# Redesigning a minibinder against a YbgC/FadM family thioesterase

The target was a YbgC/FadM family acyl-CoA thioesterase from a Rhodobiaceae bacterium.

Target sequence: MSAAWPDLAGRIGEDGVHRLGVRVYYEDTDFSGVVYHASFLRFMERGRSDFMRWTGIDHNDLMDADGGLAFAVRKMTIDFIGSAGIDDVLSIETWMGDMRGASMLVKQRVLLDGRPIMIADVKVALVTRSGKPRRMPLWLRKIFAPHAPEGADVDGPE

Starting minibinder: GYEEENYAVDMLLKPLGDGKFTLEVEIINENGVIVFEQSGLEFSEEETDEMVDSLLAEMDDFSDEEKEELKELIKDELRFQFENPKL

The predicted pose of the binder on its target:
Amino acid sequence: MSAAWPDLAGRIGEDGVHRLGVRVYYEDTDFSGVVYHASFLRFMERGRSDFMRWTGIDHNDLMDADGGLAFAVRKMTIDFIGSAGIDDVLSIETWMGDMRGASMLVKQRVLLDGRPIMIADVKVALVTRSGKPRRMPLWLRKIFAPHAPEGADVDGPE
Amino acid sequence: GYEEENYAVDMLLKPLGDGKFTLEVEIINENGVIVFEQSGLEFSEEETDEMVDSLLAEMDDFSDEEKEELKELIKDELRFQFENPKL
């Protein structure tokens, strides 16, 4: 079996973690070749976007729903543990924490040579085009529920 | 008026077993600011009305009109989550 070329998609492993490979280029770094903190945020966004695409979320469906919906980052908590430099290949890991009625926790790490160099909790909320928070519709919750931890599989009263 | 949604109710309902649940709730205004939050609330589905009244009683900075709007939003989301337990 041969791999398709080119292959830009990340993969979800058996551990439920989505992984996207990112090579560091000069534009990601300062003049000394060290990756800017802001560049990590862009890598993380690519990871979240690729994860969402992998789950099957159609951008048109989101844009058509309720006059246009989007996910907005509400809060990031980031530990910068190590640095990266030019030509490094990073693994951007993304998985879900708890899913709530209008937001969800997205957990991310960046690995270099198997070592975490950044760890983050990212709270994303569903918003309208004007930025107003919105309750997640059922179809969207059904897409994310299999990827959320045990809380998403809550059994109701029998 | 109450006809406009001025708030989003963001809650997480988790089972504790034996028909009991724990609830985390955040109330978010239209600018995305958390204006009320509480966690660690334990209740059974039969206690839902009492639990909602308890939450509203903790909302000292809200008008009666705002509390009525929030009451409706909270009850709607709880009913949704109880009716959709696989989510």
């Amino acid at each position: 079996m041969s791999a398709a070329w080119p292959d830009l998609a990340g993969r979800i492993g058996e551990d439920g973690v989505h992984r996207l490979g990112v090579r560091v280029y000069y534009e990601d770094t300062d003049f000394s070749g060290v990756v800017y903190h802001a560049s990590f945020l862009r890598f993380m966004e690519r990871g979240r976007s690729d994860f969402m695409r992998w789950t099957g979320i159609d951008h048109n469906d989101l844009m058509d729903a309720d006059g246009g919906l989007a996910f907005a980052v509400r809060k990031m908590t980031i530990d910068f543990i190590g640095s990266a430099g030019i030509d490094d290949v990073l693994s951007i890991e993304t998985w879900m924490g708890d899913m709530r009625g209008a937001s969800m926790l997205v957990k991310q790490r960046v690995l270099l040579d198997g070592r975490p160099i950044m760890i983050a909790d990212v709270k994303v909320a569903l918003v309208t085009r004007s930025g107003k928070p919105r309750r997640m519709p059922l179809w969207l919750r059904k897409i994310f529920a299999p990827h959320a931890p045990e809380g998403a599989d809550v059994d109701g009263p029998e | 008026g109450y006809e406009e949604e001025n708030y989003a109710v963001d809650m997480l309902l988790k089972p504790l077993g034996d028909g009991k649940f724990t609830l985390e709730v955040e109330i978010i205004n239209e600018n995305g600011v958390i204006v009320f939050e509480q966690s660690g609330l334990e209740f059974s589905e039969e206690e839902t009305d009492e639990m909602v009244d308890s939450l509203l009683a903790e909302m000292d900075d809200f008008s009666d009109e705002e509390k009525e709007e929030l009451k409706e939003l909270i009850k709607d989301e709880l009913r949704f989550q109880f009716e959709n337990p696989k989510l």

Nothing here was measured in the laboratory; all structures and effects on binding are computational predictions.

## Round 1: F80Y

In the starting design, which served as the first template, F80 of the binder's second helix lay against target R135, L138 and R141. Replacing it with tyrosine left predicted binding essentially unchanged, so the template was kept.

Y80 still met both arginines but no longer rested on L138. The added hydroxyl was apparently tolerated without offering any net advantage.

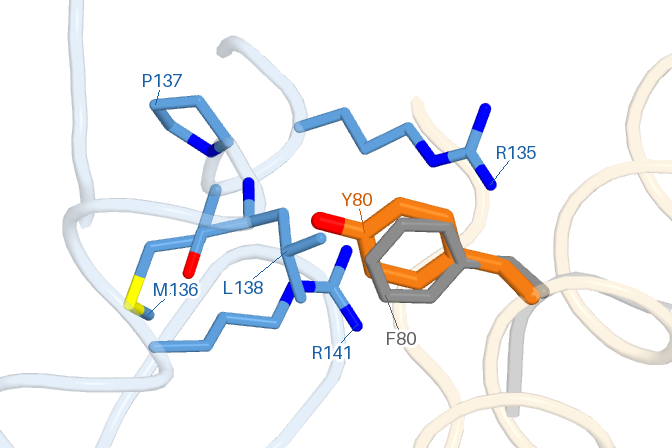
F80Y beside target R135, L138 and R141, with the old side chain gray, the new one orange and target residues blue. The close-ups each come from a single predicted structure, whose polar contacts are dashed; the text goes by what most predictions agree on, which may be fewer bonds.

## Round 2: E77R, F80R and P85S

Two arginines entered the second helix, replacing E77, which formed salt bridges with target R135 and R141, and F80, which leaned on those residues and L138. Loop residue P85, with no consistent target contact, became serine. The combination was strongly disfavored by the calculation and was dropped.

The variant could not be placed reliably on the target. Positive charges facing an arginine-rich patch probably caused repulsion, although the replacements were not tested separately.

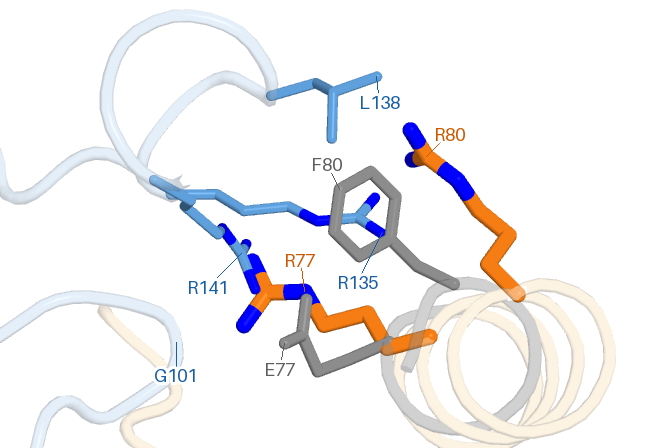
E77R and F80R near target R135, L138 and R141, overlaid on the template's pose.

## Round 3: I28K and F80E

I28, on the binder's second strand, only grazed target R74 and P133. It became lysine, while F80, next to target R135, L138 and R141, became glutamate. Predicted binding was sharply reduced, and the template stayed.

No dependable binding arrangement emerged. Lysine may have been repelled by target R74, and glutamate, though complementary to the arginines, would be a poor partner for L138. Either could have been responsible.

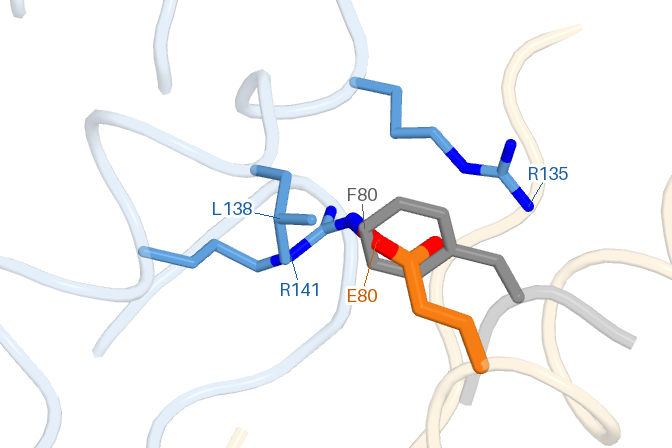
F80E with target R135, L138 and R141.

## Round 4: I28L and L73Q

Leucine replaced I28 at its glancing contact with target R74 and P133, and glutamine replaced L73, a second-helix residue without a stable target partner. The predicted effect was positive, and this variant became the template.

L28 settled against target P133, and Q73 brushed R135. Binder E30 gained contact with target K132, while F80 lost its contact with R135. Leucine's shape may fit the proline ring better, and glutamine is a plausible neighbor for arginine, but their contributions could not be separated.

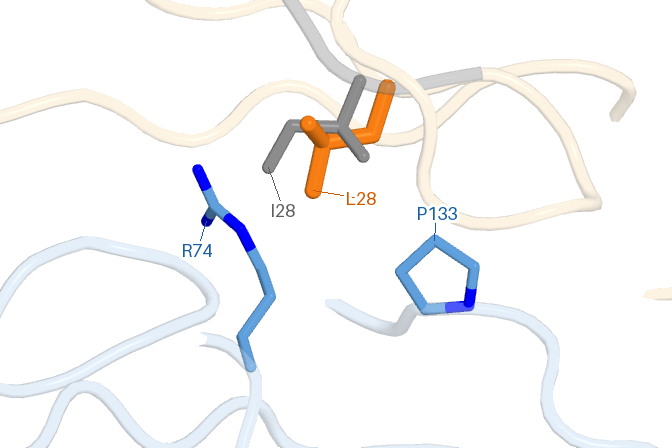
I28L next to target R74 and P133.

## Round 5: F80L

F80, now resting on target L138 and R141, was changed to leucine alone. This was predicted to stabilize the complex, and L80 was carried forward.

The leucine made only light contact with target R135, L138 and R141. Elsewhere, binder A8 reached target R134 and binder D76 reached R135. A smaller hydrophobic side chain may have let the surrounding surfaces fit together more closely, since its own contacts did not explain the gain.

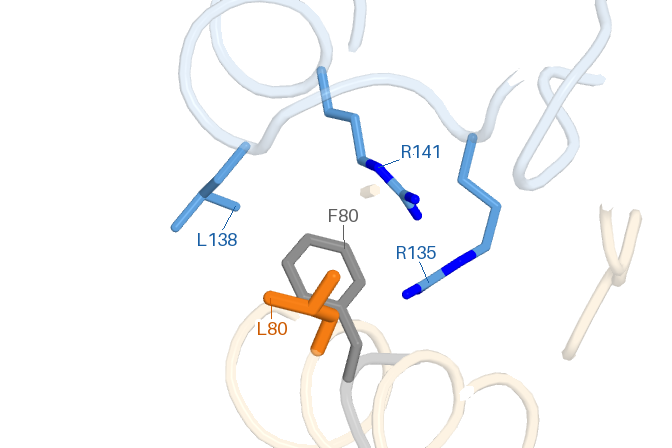
F80L among target R135, L138 and R141.

## Round 6: D60V, S63D and Q81N

Binder loop residues D60 and S63, neither in regular contact with the target, became valine and aspartate. Q81, which skimmed target G101 and R141 from the second helix, was shortened to asparagine. Predicted binding improved, and all three replacements entered the template.

None of the new side chains engaged the target consistently. However, binder E5 gained a backbone hydrogen bond to target K132 and a salt bridge with R135, and Q73 hydrogen-bonded to R135. The new A8 and D76 contacts from the previous round disappeared. The benefit seemed indirect and could not be traced to one replacement.

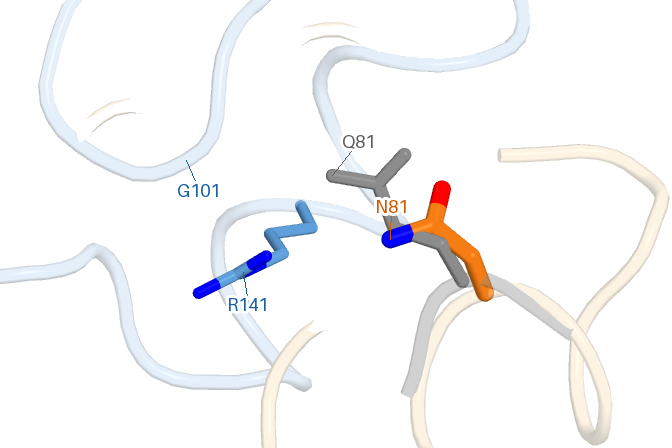
Q81N with target G101 and R141.

## Round 7: L28F and E30D

Phenylalanine replaced L28, which sat on target P133, and aspartate replaced the nearby loop residue E30, which lay along target K132. The calculation favored the pair, making it the new template.

F28 covered both R74 and P133 of the target, while D30 formed salt bridges with K132 and R134. Binder E5 switched its backbone hydrogen bond from K132 to R134, and A8 regained R134, although binder E3 came close to the like-charged target D66. An aromatic ring can stack against proline and arginine, and the shorter acid may have positioned its charge better. Either or both could explain the gain.

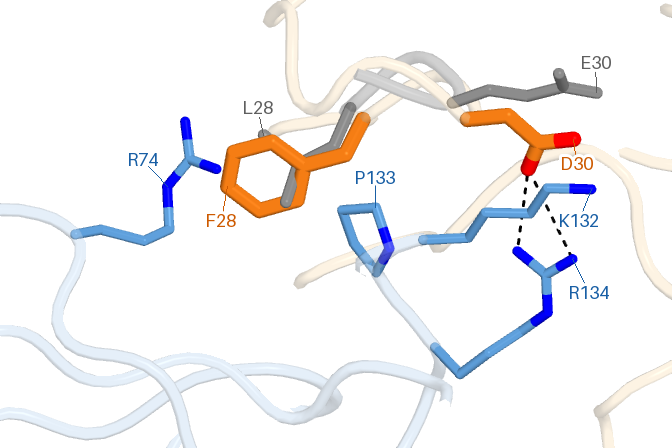
L28F and E30D with target R74, K132, P133 and R134.

## Round 8: Y2M, A8L and D10K

Binder Y2 lay against target R135 and made a backbone hydrogen bond to R134. On the first strand, A8 touched target P133 and R134, while D10 nestled against R100, hydrogen-bonding to the backbone of G101, A102 and S103 and to the S103 side chain. Changing these binder residues to methionine, leucine and lysine was predicted to be very harmful, and none was retained.

The calculation found no trustworthy pose. D10K was a likely culprit, because lysine cannot accept those hydrogen bonds and brings positive charge toward target R100. Crowding by L8 or loss of the Y2 ring could also have mattered.

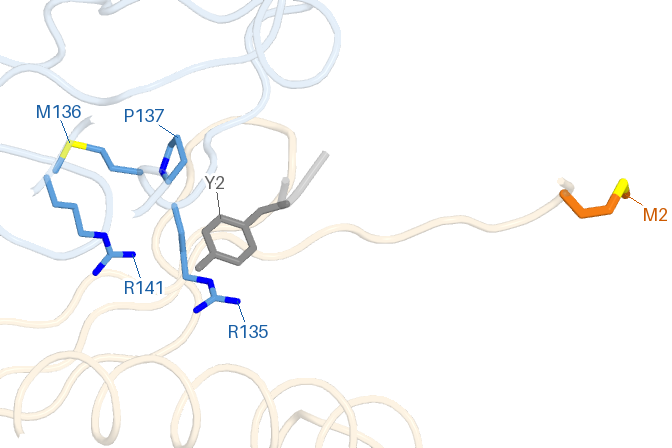
Y2M near target R135, M136 and P137, superimposed on the template's pose.

## Round 9: V9K and F28N

V9, a first-strand residue in marginal contact with target G101, A102 and R135, became lysine. F28, lying across target R74 and P133, became asparagine. Together they were predicted to destabilize the complex severely, so the template held.

The binder's position became uncertain. Asparagine lacks the broad nonpolar face of phenylalanine, and lysine added positive charge near target R135, so both were plausible causes.

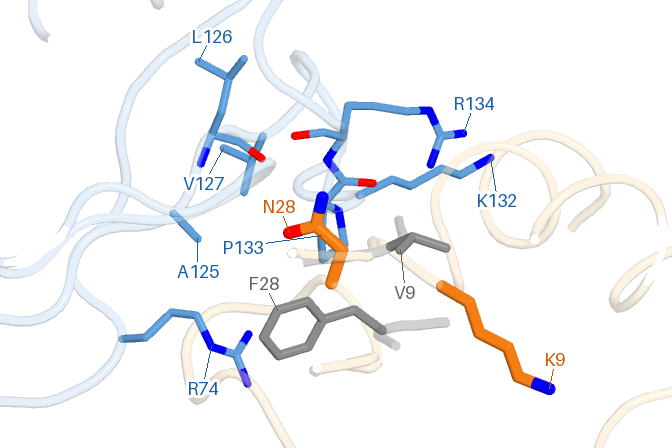
V9K and F28N around target R74, K132, P133 and R134, laid over the template's pose.

## Round 10: E24W

Tryptophan replaced E24, a second-strand residue that formed a salt bridge with target R100. The predicted effect was strongly negative, and E24 was kept.

W24 instead lay on the target's C-terminal tail, from V154 to P157, and binder K14 and K86 picked up contacts too. But the backbone hydrogen bond between binder M11 and target G101 vanished, as did the links from binder E5 and D30 to target R134. The new contacts apparently could not make up for the lost salt bridge and the disturbance around it.

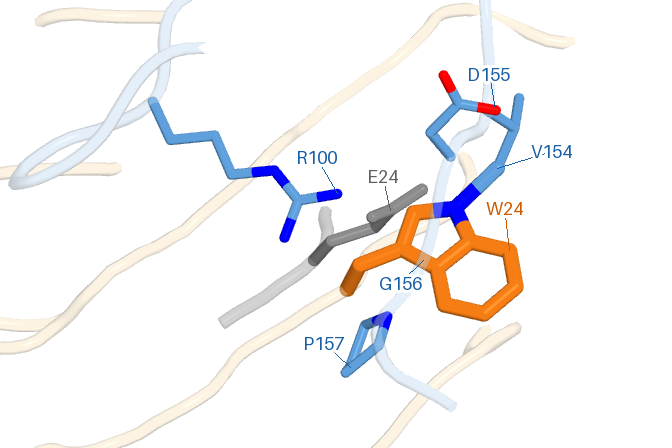
E24W with target R100 and V154 to P157.

## Round 11: E77I

Helix residue E77, salt-bridged to target R135 and R141, was exchanged for isoleucine. Predicted binding was greatly reduced, leaving the template in place.

I77 found no lasting partner, and binder Q73 lost its hydrogen bond to target R135. New contacts from binder K86 and L87 to target E150 and R141, respectively, did not compensate. This single replacement suggested that the arginine pair needs an acid here, consistent with round 2.

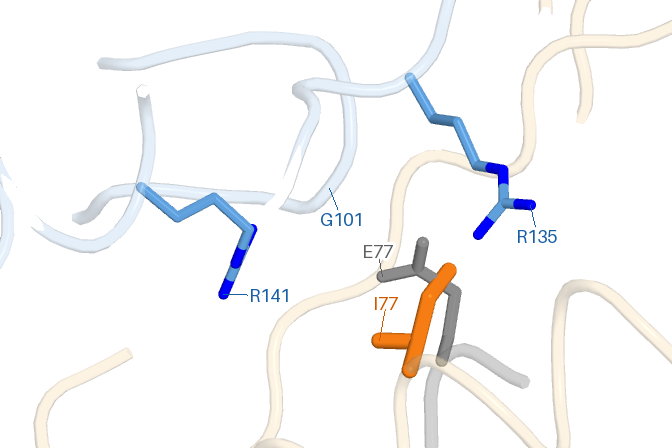
E77I beside target R135 and R141.

## Round 12: Y2H and E24W

Histidine replaced Y2, which rested on target R135 and made a backbone hydrogen bond to R134. Tryptophan again replaced E24, the partner of target R100. This variant was heavily disfavored by the calculation and was set aside.

H2 kept the backbone bond but left R135, and W24 again met target V154 and P157. Binder M11, K14 and L80 lost their links to target G101, D98 and L138, respectively. Since E24W alone had a similar predicted effect, little could be concluded about histidine.

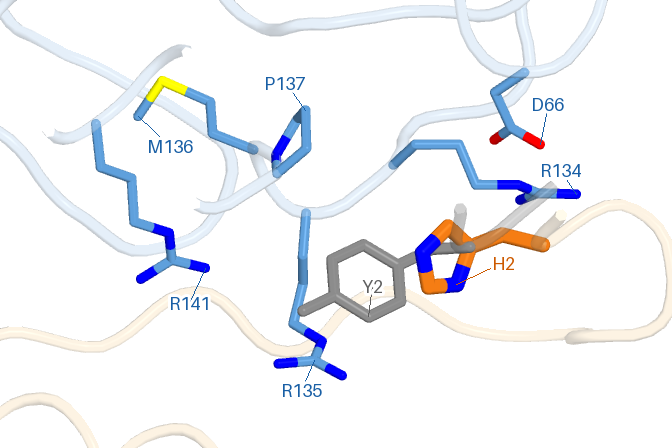
Y2H near target D66, R134 and R135.

## Round 13: D10Y and E26Q

D10, hydrogen-bonded to the target's G101–S103 segment, became tyrosine. E26, which paired with target K123 from the second strand, became glutamine. The replacements were predicted to be highly harmful and were not adopted.

No reliable complex was obtained. Tyrosine probably could not fit where the small carboxylate had been, and neutral glutamine could not keep the salt bridge. This round alone could not distinguish the two effects.

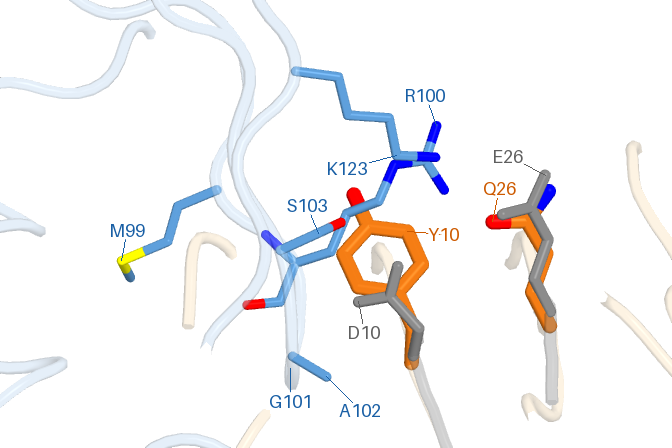
D10Y and E26Q with target R100 to S103 and K123, overlaid on the template's pose.

## Round 14: M11Q, E24D and L80V

Glutamine replaced M11, whose backbone bonded to that of target G101. E24, paired with target R100, was shortened to aspartate, and L80, against target L138, to valine. Predicted binding was reduced, and the template was retained.

Q11 preserved the backbone bond, and binder E3 no longer sat close to target D66. However, D24 scarcely reached R100, and V80 only brushed L138 and R141. The shorter side chains probably fell short of their partners, though no replacement was isolated.

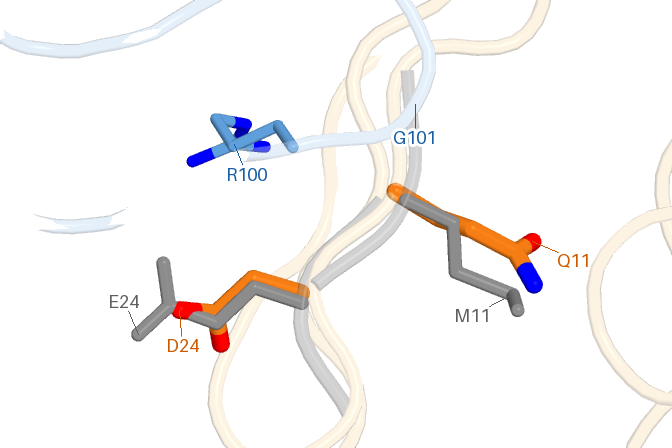
M11Q and E24D near target R100 and G101.

## Round 15: D10Y

Tyrosine alone replaced D10 in its hydrogen-bonded site along target R100 to S103. It was predicted to destabilize the complex drastically and was discarded.

Again the binder had no well-defined placement. D10Y was therefore enough to account for round 13, leaving the effect of E26Q unknown. The site seemed to need a compact hydrogen-bond acceptor, which also fitted the lysine result in round 8.

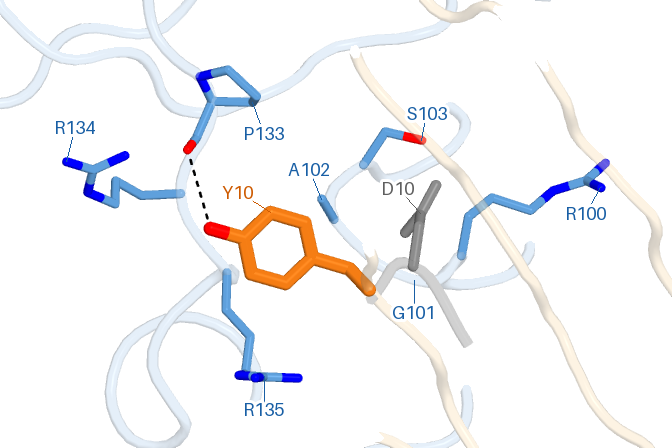
D10Y with target R100 to S103 and P133 to R135.

## The resulting design

The best design was the template from round 7, carrying I28F, E30D, D60V, S63D, L73Q, F80L and Q81N. Its predicted binding was greatly improved over the start, and its interface was modelled with confidence.

Final sequence: GYEEENYAVDMLLKPLGDGKFTLEVEIFNDNGVIVFEQSGLEFSEEETDEMVDSLLAEMVDFDDEEKEELKEQIKDELRLNFENPKL

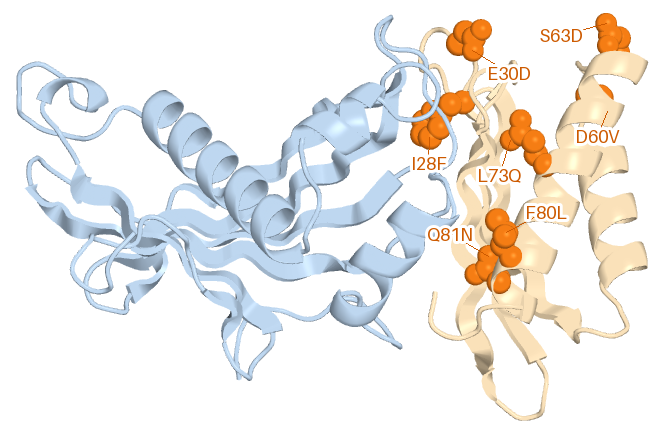
The final complex, with the target pale blue, the binder pale orange and side chains that differ from the start as orange spheres.

## What the target wants from a binder

The predictions favored acids facing this largely basic surface. Single replacements gave the clearest support for binder D10 against target G101–S103, E24 against R100, and E77 against R135 and R141. Binder E5, E26, D30 and D76 supplied further salt bridges, and K14 complemented target D98, although their individual value was not established. The backbone bond from binder M11 to target G101 was part of the favored arrangement too.

Among these charges, the calculation favored well-fitted hydrophobic side chains: leucine rather than an aromatic ring at binder position 80, against target L138, and phenylalanine at 28, over R74 and P133, though the latter arrived together with D30.

The predictions argued against bulky residues at binder positions 10 and 24 and against removing the acid at 77. With less certainty, because the replacements came in groups, they also disfavored new positive charges near the target's arginines, polar residues at 28, charged ones at 80, and side chains too short to reach their partners at 24 and 80.